Biochemist: This site on a class I SAM-dependent methyltransferase from Actinomycetota mixes hydrophobic strands with charged helices and loops. How does a 77-residue minibinder cover the greasy parts while satisfying the polar ones?

The target is: MSASKPRRRWLSSSPRSSPACWASACSASGPRAAWGADDGGRTVPHLKFDPTKLERLNDRGRFETMKPDVIVDALDVSAGATIVDIGAGTGLFAEEFARRLGATVYAVDTVTEMIEWMRANRGTVEGGLLVPLLSSETEIPLEDGVADAVTMLNLHHELAQPAATYAEAFRLLKPGGRIVVVDWAPVETPKGPPLHVRATGAELVGYLAAAGFGRAVEHDGLPWHSLVTAERPQ

The starting binder is: MSAADVKFKGKVSEADQERVRKVLKNIKIDGVDDNPPYPPEEVEKLKEGEVLMVDDDFYVRLKPGRLLYINILAKKK

Modelled complex:
């Protein structure tokens, strides 16, 4: 299996170029006519996100290697589950979980532009609930024990404080709840980040064990990615 | 604010009311850092604890200056 580490695009593209209140203005969802229809004179010269780039990041072609059938099976949850997707980006996978499982999915990201994009662009999905939430890596605005499952997809290699993020994942899970971690496998792949920056399965299991997870298992089924599951003890 | 104390403005099904209340039970209100600068006019008028549905989206006024957005995904046809 070949894999490479993706560049940390949405975490590294933090919105330092614009005032916070101006970025929040772009996040309004209702009468978004000002956002799309009559934005001809509206200038956000310091907003750095590129809508066409975000549309490409939301490209369903990504499902050819990060296969939703495999990931959804790994969640091992019932219909109507509560899921927290940490590092949700544009919500591509969070939307799939919500739709396929009738799930309530908290789509958590640290990048304001990702939250704004989901609010403006997610409205064509079927089933479930999607709740975009702005967060830090270390403090997610959700109560303890709310989630049946937590996902971290193409996120681990981008974390500045991975131990703290795994501690939050543990806190969010119900006893017996499951975490699913997917990241670029430590082998050569046609695309992705350099091999030397990729985590091994053993490293992922180590972070999970250190955070208190048990029953860590690495699974096959993704051609370019490692897939690891673990459980919060009862 | 208690999820049981929210007041739904307009017609919202009992099923959708329960879905919103479930989300509100899970949220740490003081950690929600969102107040869109250009909300729909009717959303701007929401008082603390009020919930309004606009075009399949829910807006919940959590506190002055804190507004939660929830997208209710439509069921398959």
């Amino acid at each position: 299996m070949s894999a490479s580490k993706p560049r940390r695009r949405w975490l590294s593209s933090s919105p330092r170029s614009s005032p916070a209140c101006w970025a929040s203005a772009c996040s309004a969802s209702g009468p978004r006519a000002a956002w799309g229809a009559d934005d001809g004179g509206r200038t956000v010269p310091h907003l750095k996100f590129d809508p066409t780039k975000l549309e490409r990041l939301n490209d369903r072609g990504r499902f050819e290697t990060m296969k939703p059938d495999v990931i959804v099976d790994a969640l091992d949850v019932s219909a109507g589950a509560t899921i927290v997707d940490i590092g949700a980006g544009t919500g591509l996978f969070a939307e799939e979980f919500a739709r396929r499982l009738g799930a309530t999915v908290y789509a958590v990201d640290t990048v304001t532009e990702m939250i704004e994009w989901m609010r403006a662009n997610r409205g064509t999905v079927e089933g479930g609930l999607l709740v975009p939430l702005l967060s830090s890596e270390t403090e997610i605005p959700l109560e303890d024990g709310v989630a049946d499952a937590v996902t971290m997809l193409n996120l681990h290699h981008e974390l500045a404080q991975p131990a703290a993020t795994y501690a939050e994942a543990f806190r969010l899970l119900k006893p017996g709840g499951r975490i699913v971690v997917v990241d670029w496998a430590p082998v050569e792949t046609p695309k992705g980040p350099p091999l030397h920056v990729r985590a091994t399965g053993a490293e992922l299991v180590g972070y999970l064990a250190a955070a208190g997870f048990g029953r860590a298992v690495e699974h096959d089924g993704l051609p370019w990615h490692s897939l690891v599951t673990a459980e919060r003890p009862q | 604010m208690s999820a049981a104390d929210v007041k739904f403005k307009g017609k919202v099904s009992e099923a959708d009311q329960e879905r919103v209340r479930k989300v509100l039970k899970n949220i740490k209100i003081d950690g929600v850092d969102d107040n869109p600068p250009y909300p729909p006019e009717e959303v701007e008028k929401l008082k603390e604890g009020e919930v309004l549905m606009v075009d399949d989206d829910f807006y919940v006024r959590l506190k002055p200056g804190r507004l939660l957005y929830i997208n209710i995904l439509a069921k398959k046809k």

Structural biologist: The structures and binding effects here may be plausible, but all are computed, not measured. Initially, binder residues 26–28, where the first helix ends, meet target Tyr106, Leu133 and the loop around Glu143. The binder's third strand pairs with target Leu130, and its Asp34 forms a salt bridge with target Arg119.

Biochemist: What does the first step, I27K, P39V and N71Q, do?

Structural biologist: It is predicted to destabilize the complex severely. Binder Ile27 originally lies against target Tyr106 and Leu133, and Asn71 hydrogen-bonds to target Arg122's backbone. The mutant cannot be placed reliably, so blaming a charge in a hydrophobic spot is only inference.

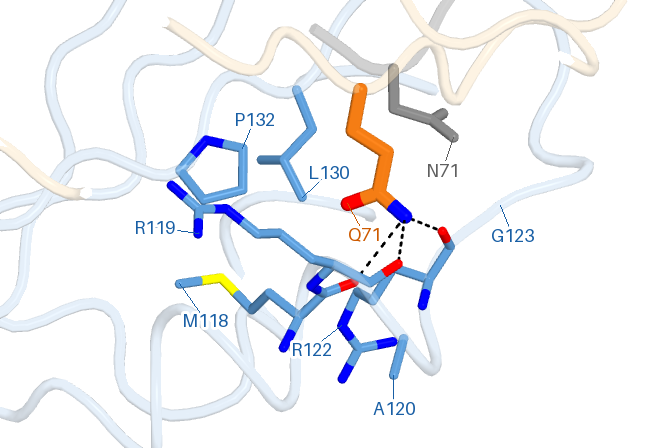
N71Q near target Arg122 and Leu130, with the old side chain gray, the new one orange and target residues blue. The close-ups each come from a single predicted structure, whose polar contacts are dashed; the discussion ignores those that don't recur across predictions.

Biochemist: And N26L, I27M and K76R?

Structural biologist: Predicted affinity is far lower, again without a trustworthy pose. Leucine cannot reproduce binder Asn26's side-chain hydrogen bond to target Tyr106, which may contribute.

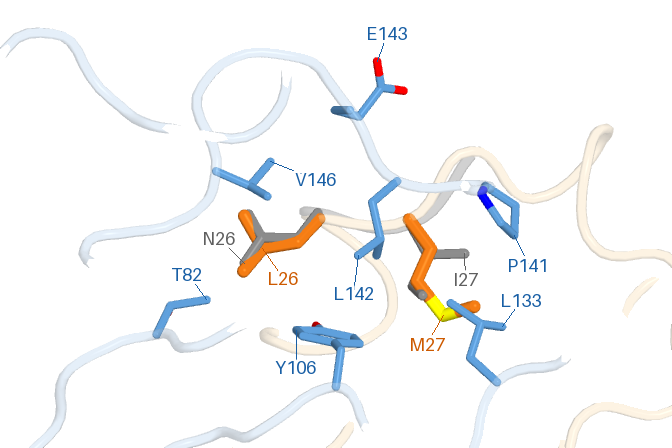
N26L and I27M near target Tyr106, Leu133 and Glu143.

Biochemist: What about Y38R, I70L and K76I?

Structural biologist: They are predicted to be harmless but no improvement, so the baseline, our best design so far, stays. Strand residue 70 trades target Leu129 for Val131, Ile76 reaches target Glu126, and binder Arg19 loses a hydrogen bond. Gains and losses may cancel.

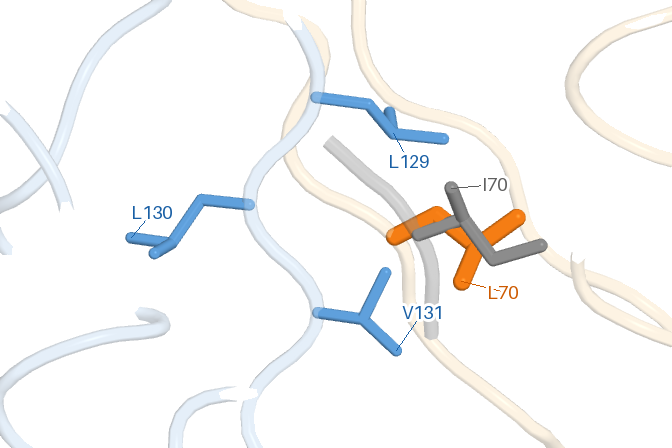
I70L beside target Leu129 and Val131.

Biochemist: How do K22N and N26Q fare?

Structural biologist: The pair ranks worse. Gln26 keeps the bond to target Tyr106, but binder Ile27 loses its hydrophobic contacts. Perhaps the longer amide displaces its neighbor.

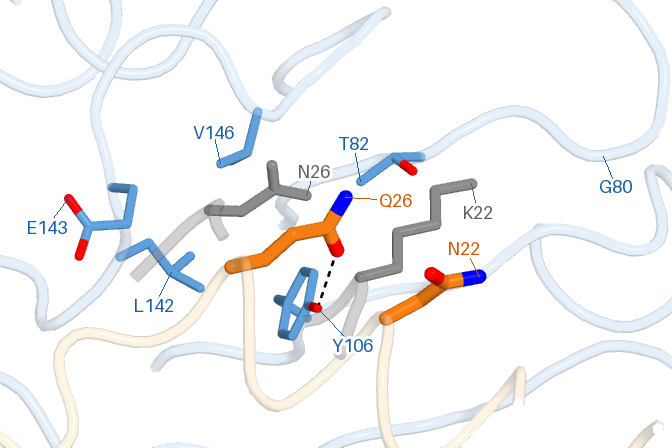
K22N and N26Q near target Tyr106 and Val146.

Biochemist: Next, P39V, N71L and L73P?

Structural biologist: These are predicted to stabilize the complex and become the baseline. Leu71 gives up the hydrogen bond to target Arg122 but rests against that residue and Leu130, preserving the strand pairing. Pro73 loses a backbone bond, yet lies along target residues 125–128 and may stiffen the binder loop. Val39 makes no lasting contact. No mutation can take sole credit.

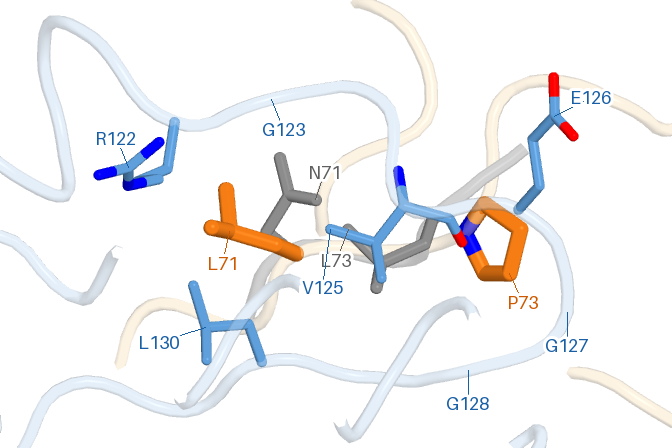
N71L and L73P with target Arg122, Val125 and Leu130.

Biochemist: What happens with N26L and I27V?

Structural biologist: The design is far less likely to bind, by the model. Leu26 touches target Tyr106 without hydrogen bonding, and the shorter Val27 only grazes a surface where isoleucine engaged target Tyr106, Leu133 and Leu142.

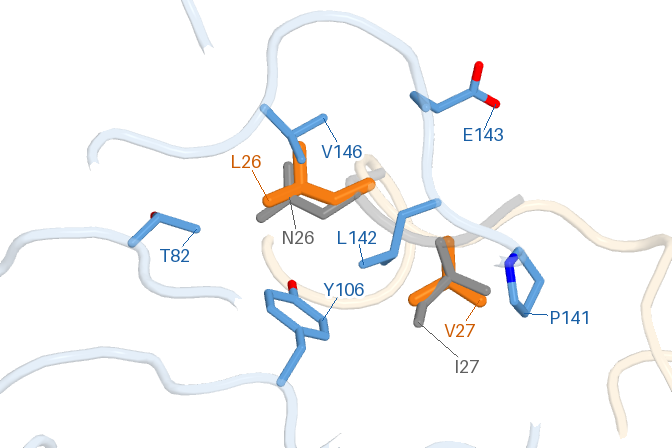
N26L and I27V near target Tyr106 and Leu142, with the old binder overlaid on the new pose.

Biochemist: And N26E, G31S and L71F?

Structural biologist: Predicted affinity is lower. Glu26 retains the bond to target Tyr106, while Ser31 and Phe71 add contacts with target Pro141 and Gly123. However, binder Ile27 leaves Tyr106, and the new carboxylate may sit poorly near target Glu143.

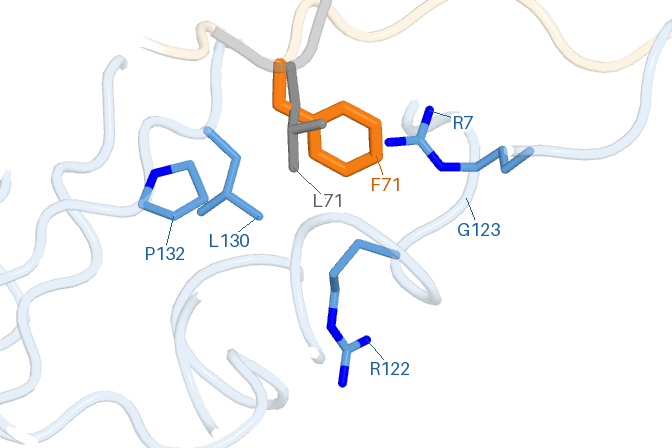
L71F near target Arg122, Gly123 and Leu130, with the old binder overlaid on the new pose.

Biochemist: What of Y69F and K75P?

Structural biologist: The ranking is essentially unchanged, and neither is kept. Phe69 still leans on target Arg119 and also meets target Trp10, suggesting the hydroxyl is dispensable. Pro75 gives up only a glancing contact.

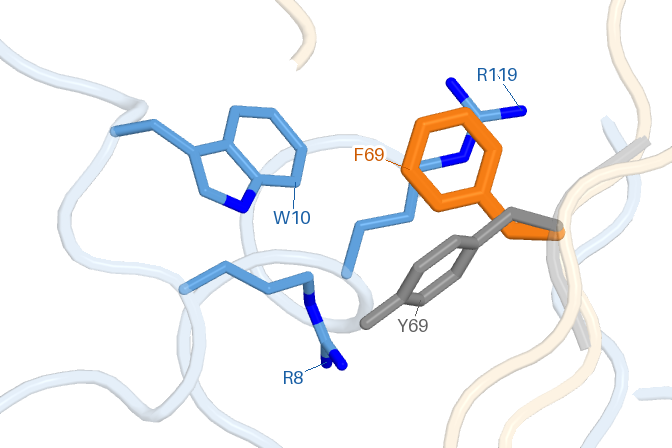
Y69F near target Trp10 and Arg119, with the old binder overlaid on the new pose.

Biochemist: Suppose Y69F comes with I72G?

Structural biologist: That is predicted to be helpful, and both join the baseline. Loop residue 72 stops touching target Leu129 and instead hydrogen-bonds through its backbone to target Thr124. Glycine probably permits a turn that isoleucine resists. Given the previous step, it is the likelier contributor.

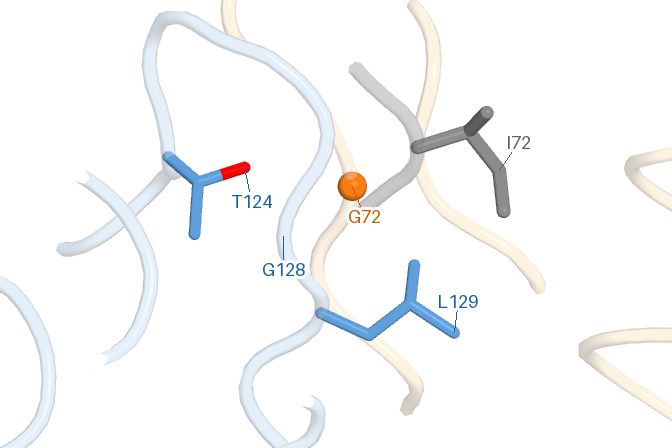
I72G near target Thr124 and Leu129.

Biochemist: How about N26L with Y38E?

Structural biologist: Together they are predicted to be harmful. The hydrogen bond to target Tyr106 disappears again, and binder Ile27 loses target Leu142. Glu38 hardly reaches the target, so suspicion falls on Leu26.

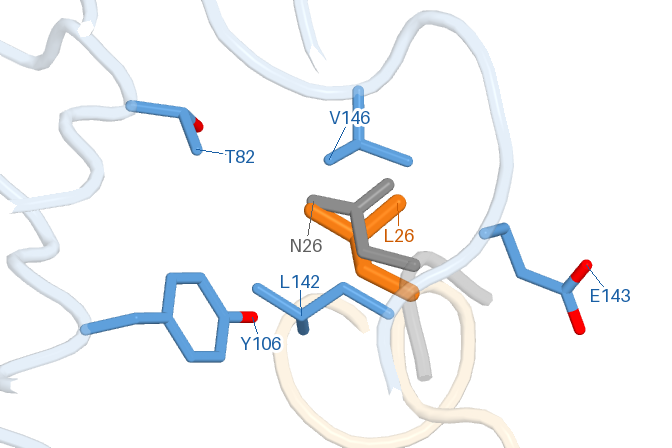
N26L near target Tyr106 and Leu142.

Biochemist: And G31Q, L71M and P73L?

Structural biologist: This step ranks worse. Met71 keeps leucine's partners, and Gln31 gains a hydrogen bond to target Glu139. Residue 73 moves from target Gly127 to Leu129, while binder Ile27 loses target Leu142. That loss, or a looser loop, may outweigh the new bond.

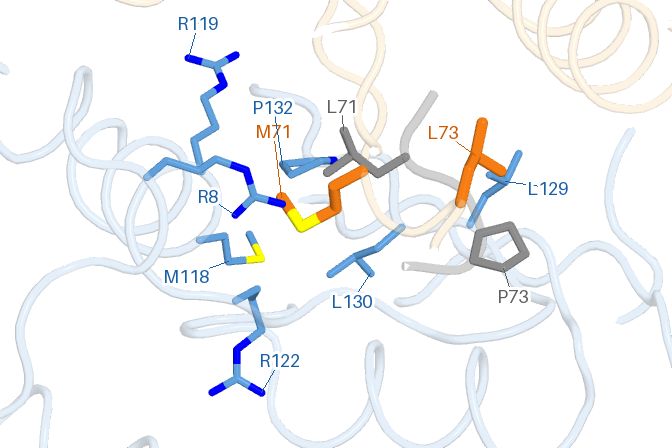
L71M and P73L near target Arg122, Leu129 and Pro132.

Biochemist: What do Y38E, D56N and F69D give?

Structural biologist: Predicted affinity is higher, making this the baseline. The binder shifts, bringing its Pro36 and Leu71 against target Arg119. Asp69 touches that arginine as phenylalanine did; its charge may suit it, though no salt bridge appears. Residues 38 and 56 have no persistent partners, so contacts explain this only partly.

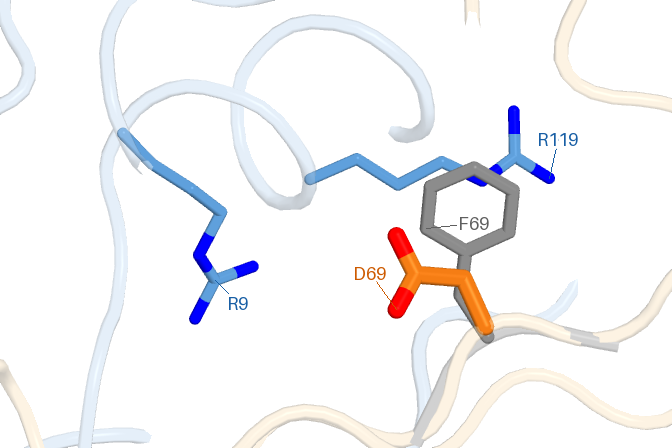
F69D near target Arg9 and Arg119, with the old binder overlaid on the new pose.

Biochemist: Then K25R, D34G and L68Y?

Structural biologist: They are predicted to destabilize the complex greatly. Gly34 cannot form the salt bridge to target Arg119, the pose moves, and binder Gly72 loses a bond to target Thr124. Binder Asp69 now bridges to Arg119 and Tyr68 bonds to target Pro132's backbone, apparently without compensating.

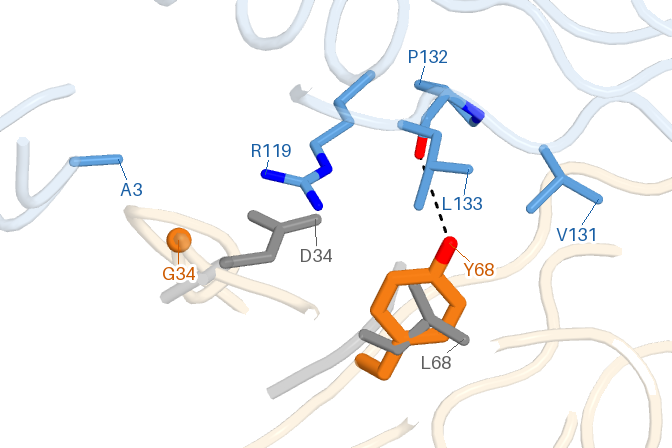
D34G and L68Y with target Arg119, Val131 and Pro132.

Biochemist: What about K22E, V39P and P73M?

Structural biologist: By the model, binding is less likely. Residue 73 switches from target Val125 to Glu126, and binder Gly72 loses its bonds to target Thr124, although others form elsewhere. Proline may have been holding that loop in register.

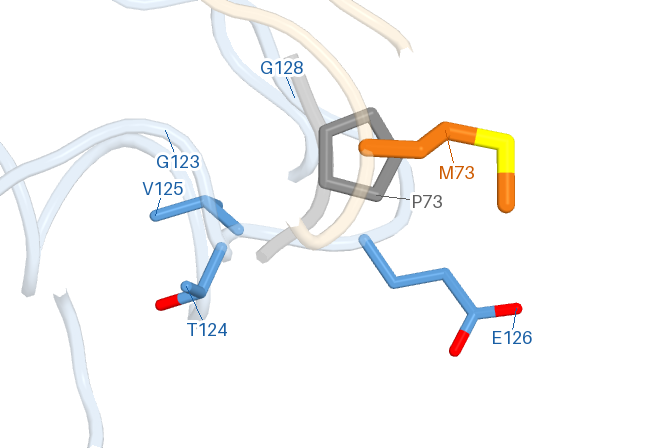
P73M near target Thr124, Val125 and Glu126.

Biochemist: And D34T, P36F and I70V?

Structural biologist: The combination is predicted to be harmful. Phe36 still meets target Arg119, and Val70 touches target Leu129 and Val131. But Thr34 forfeits the salt bridge, and the binder shifts, losing a bond from Gly72 to target Thr124.

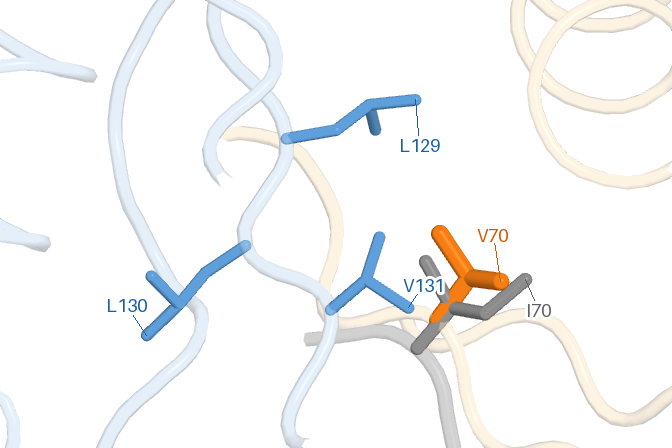
I70V beside target Leu129 and Val131.

Biochemist: How do N35A and P36L compare?

Structural biologist: They rank worse. Leu36 contacts target Arg119 as proline did, and Ala35 merely brushes it. The contacts don't explain this; lost loop rigidity might.

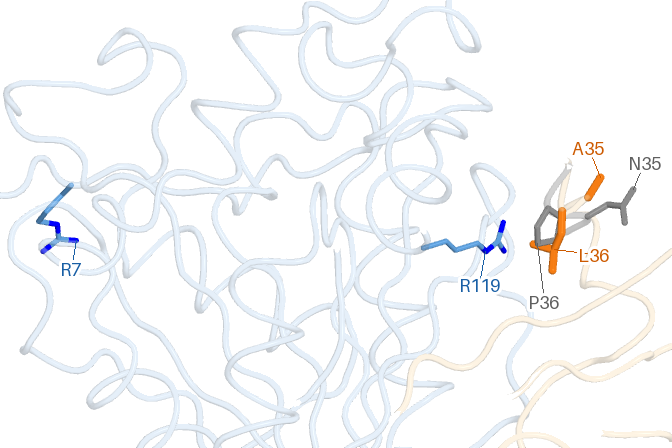
N35A and P36L near target Arg7 and Arg119.

Biochemist: Which design is best overall?

Structural biologist: The one carrying Y38E, P39V, D56N, Y69D, N71L, I72G and L73P. It ranks far better than the start, with a confidently predicted interface.

Its sequence is: MSAADVKFKGKVSEADQERVRKVLKNIKIDGVDDNPPEVPEEVEKLKEGEVLMVDNDFYVRLKPGRLLDILGPAKKK

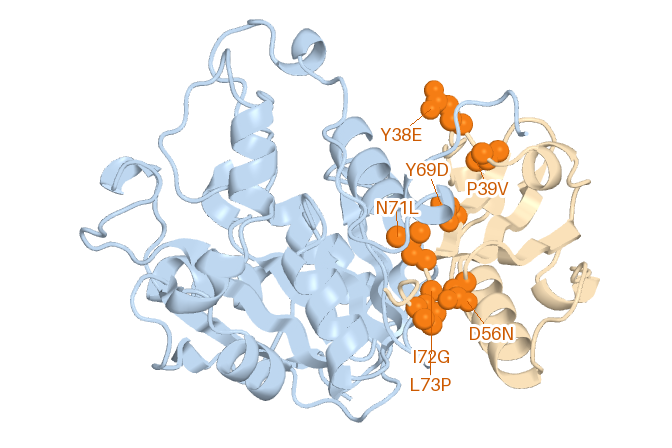
The final complex, with the target pale blue, the binder pale orange and side chains that differ from the start as orange spheres.

Biochemist: So what does this target want from a binder?

Structural biologist: The predictions favor a short amide at binder position 26, bonded to target Tyr106, beside an isoleucine at 27 that reaches target Leu142. Along the binder strand, they favor aliphatic residues at 70 and 71, with backbone pairing to target Leu130, then Gly72 and Pro73 presenting the loop backbone to target Thr124. Around target Arg119, they favor binder Asp34's salt bridge, with Pro36 and Asp69 nearby.

They disfavor designs that replace Asn26 or Ile27, remove the charge at 34, or exchange the prolines at 36 and 73, even when new contacts appear elsewhere. Because the mutations come in groups, each single-position preference remains an inference.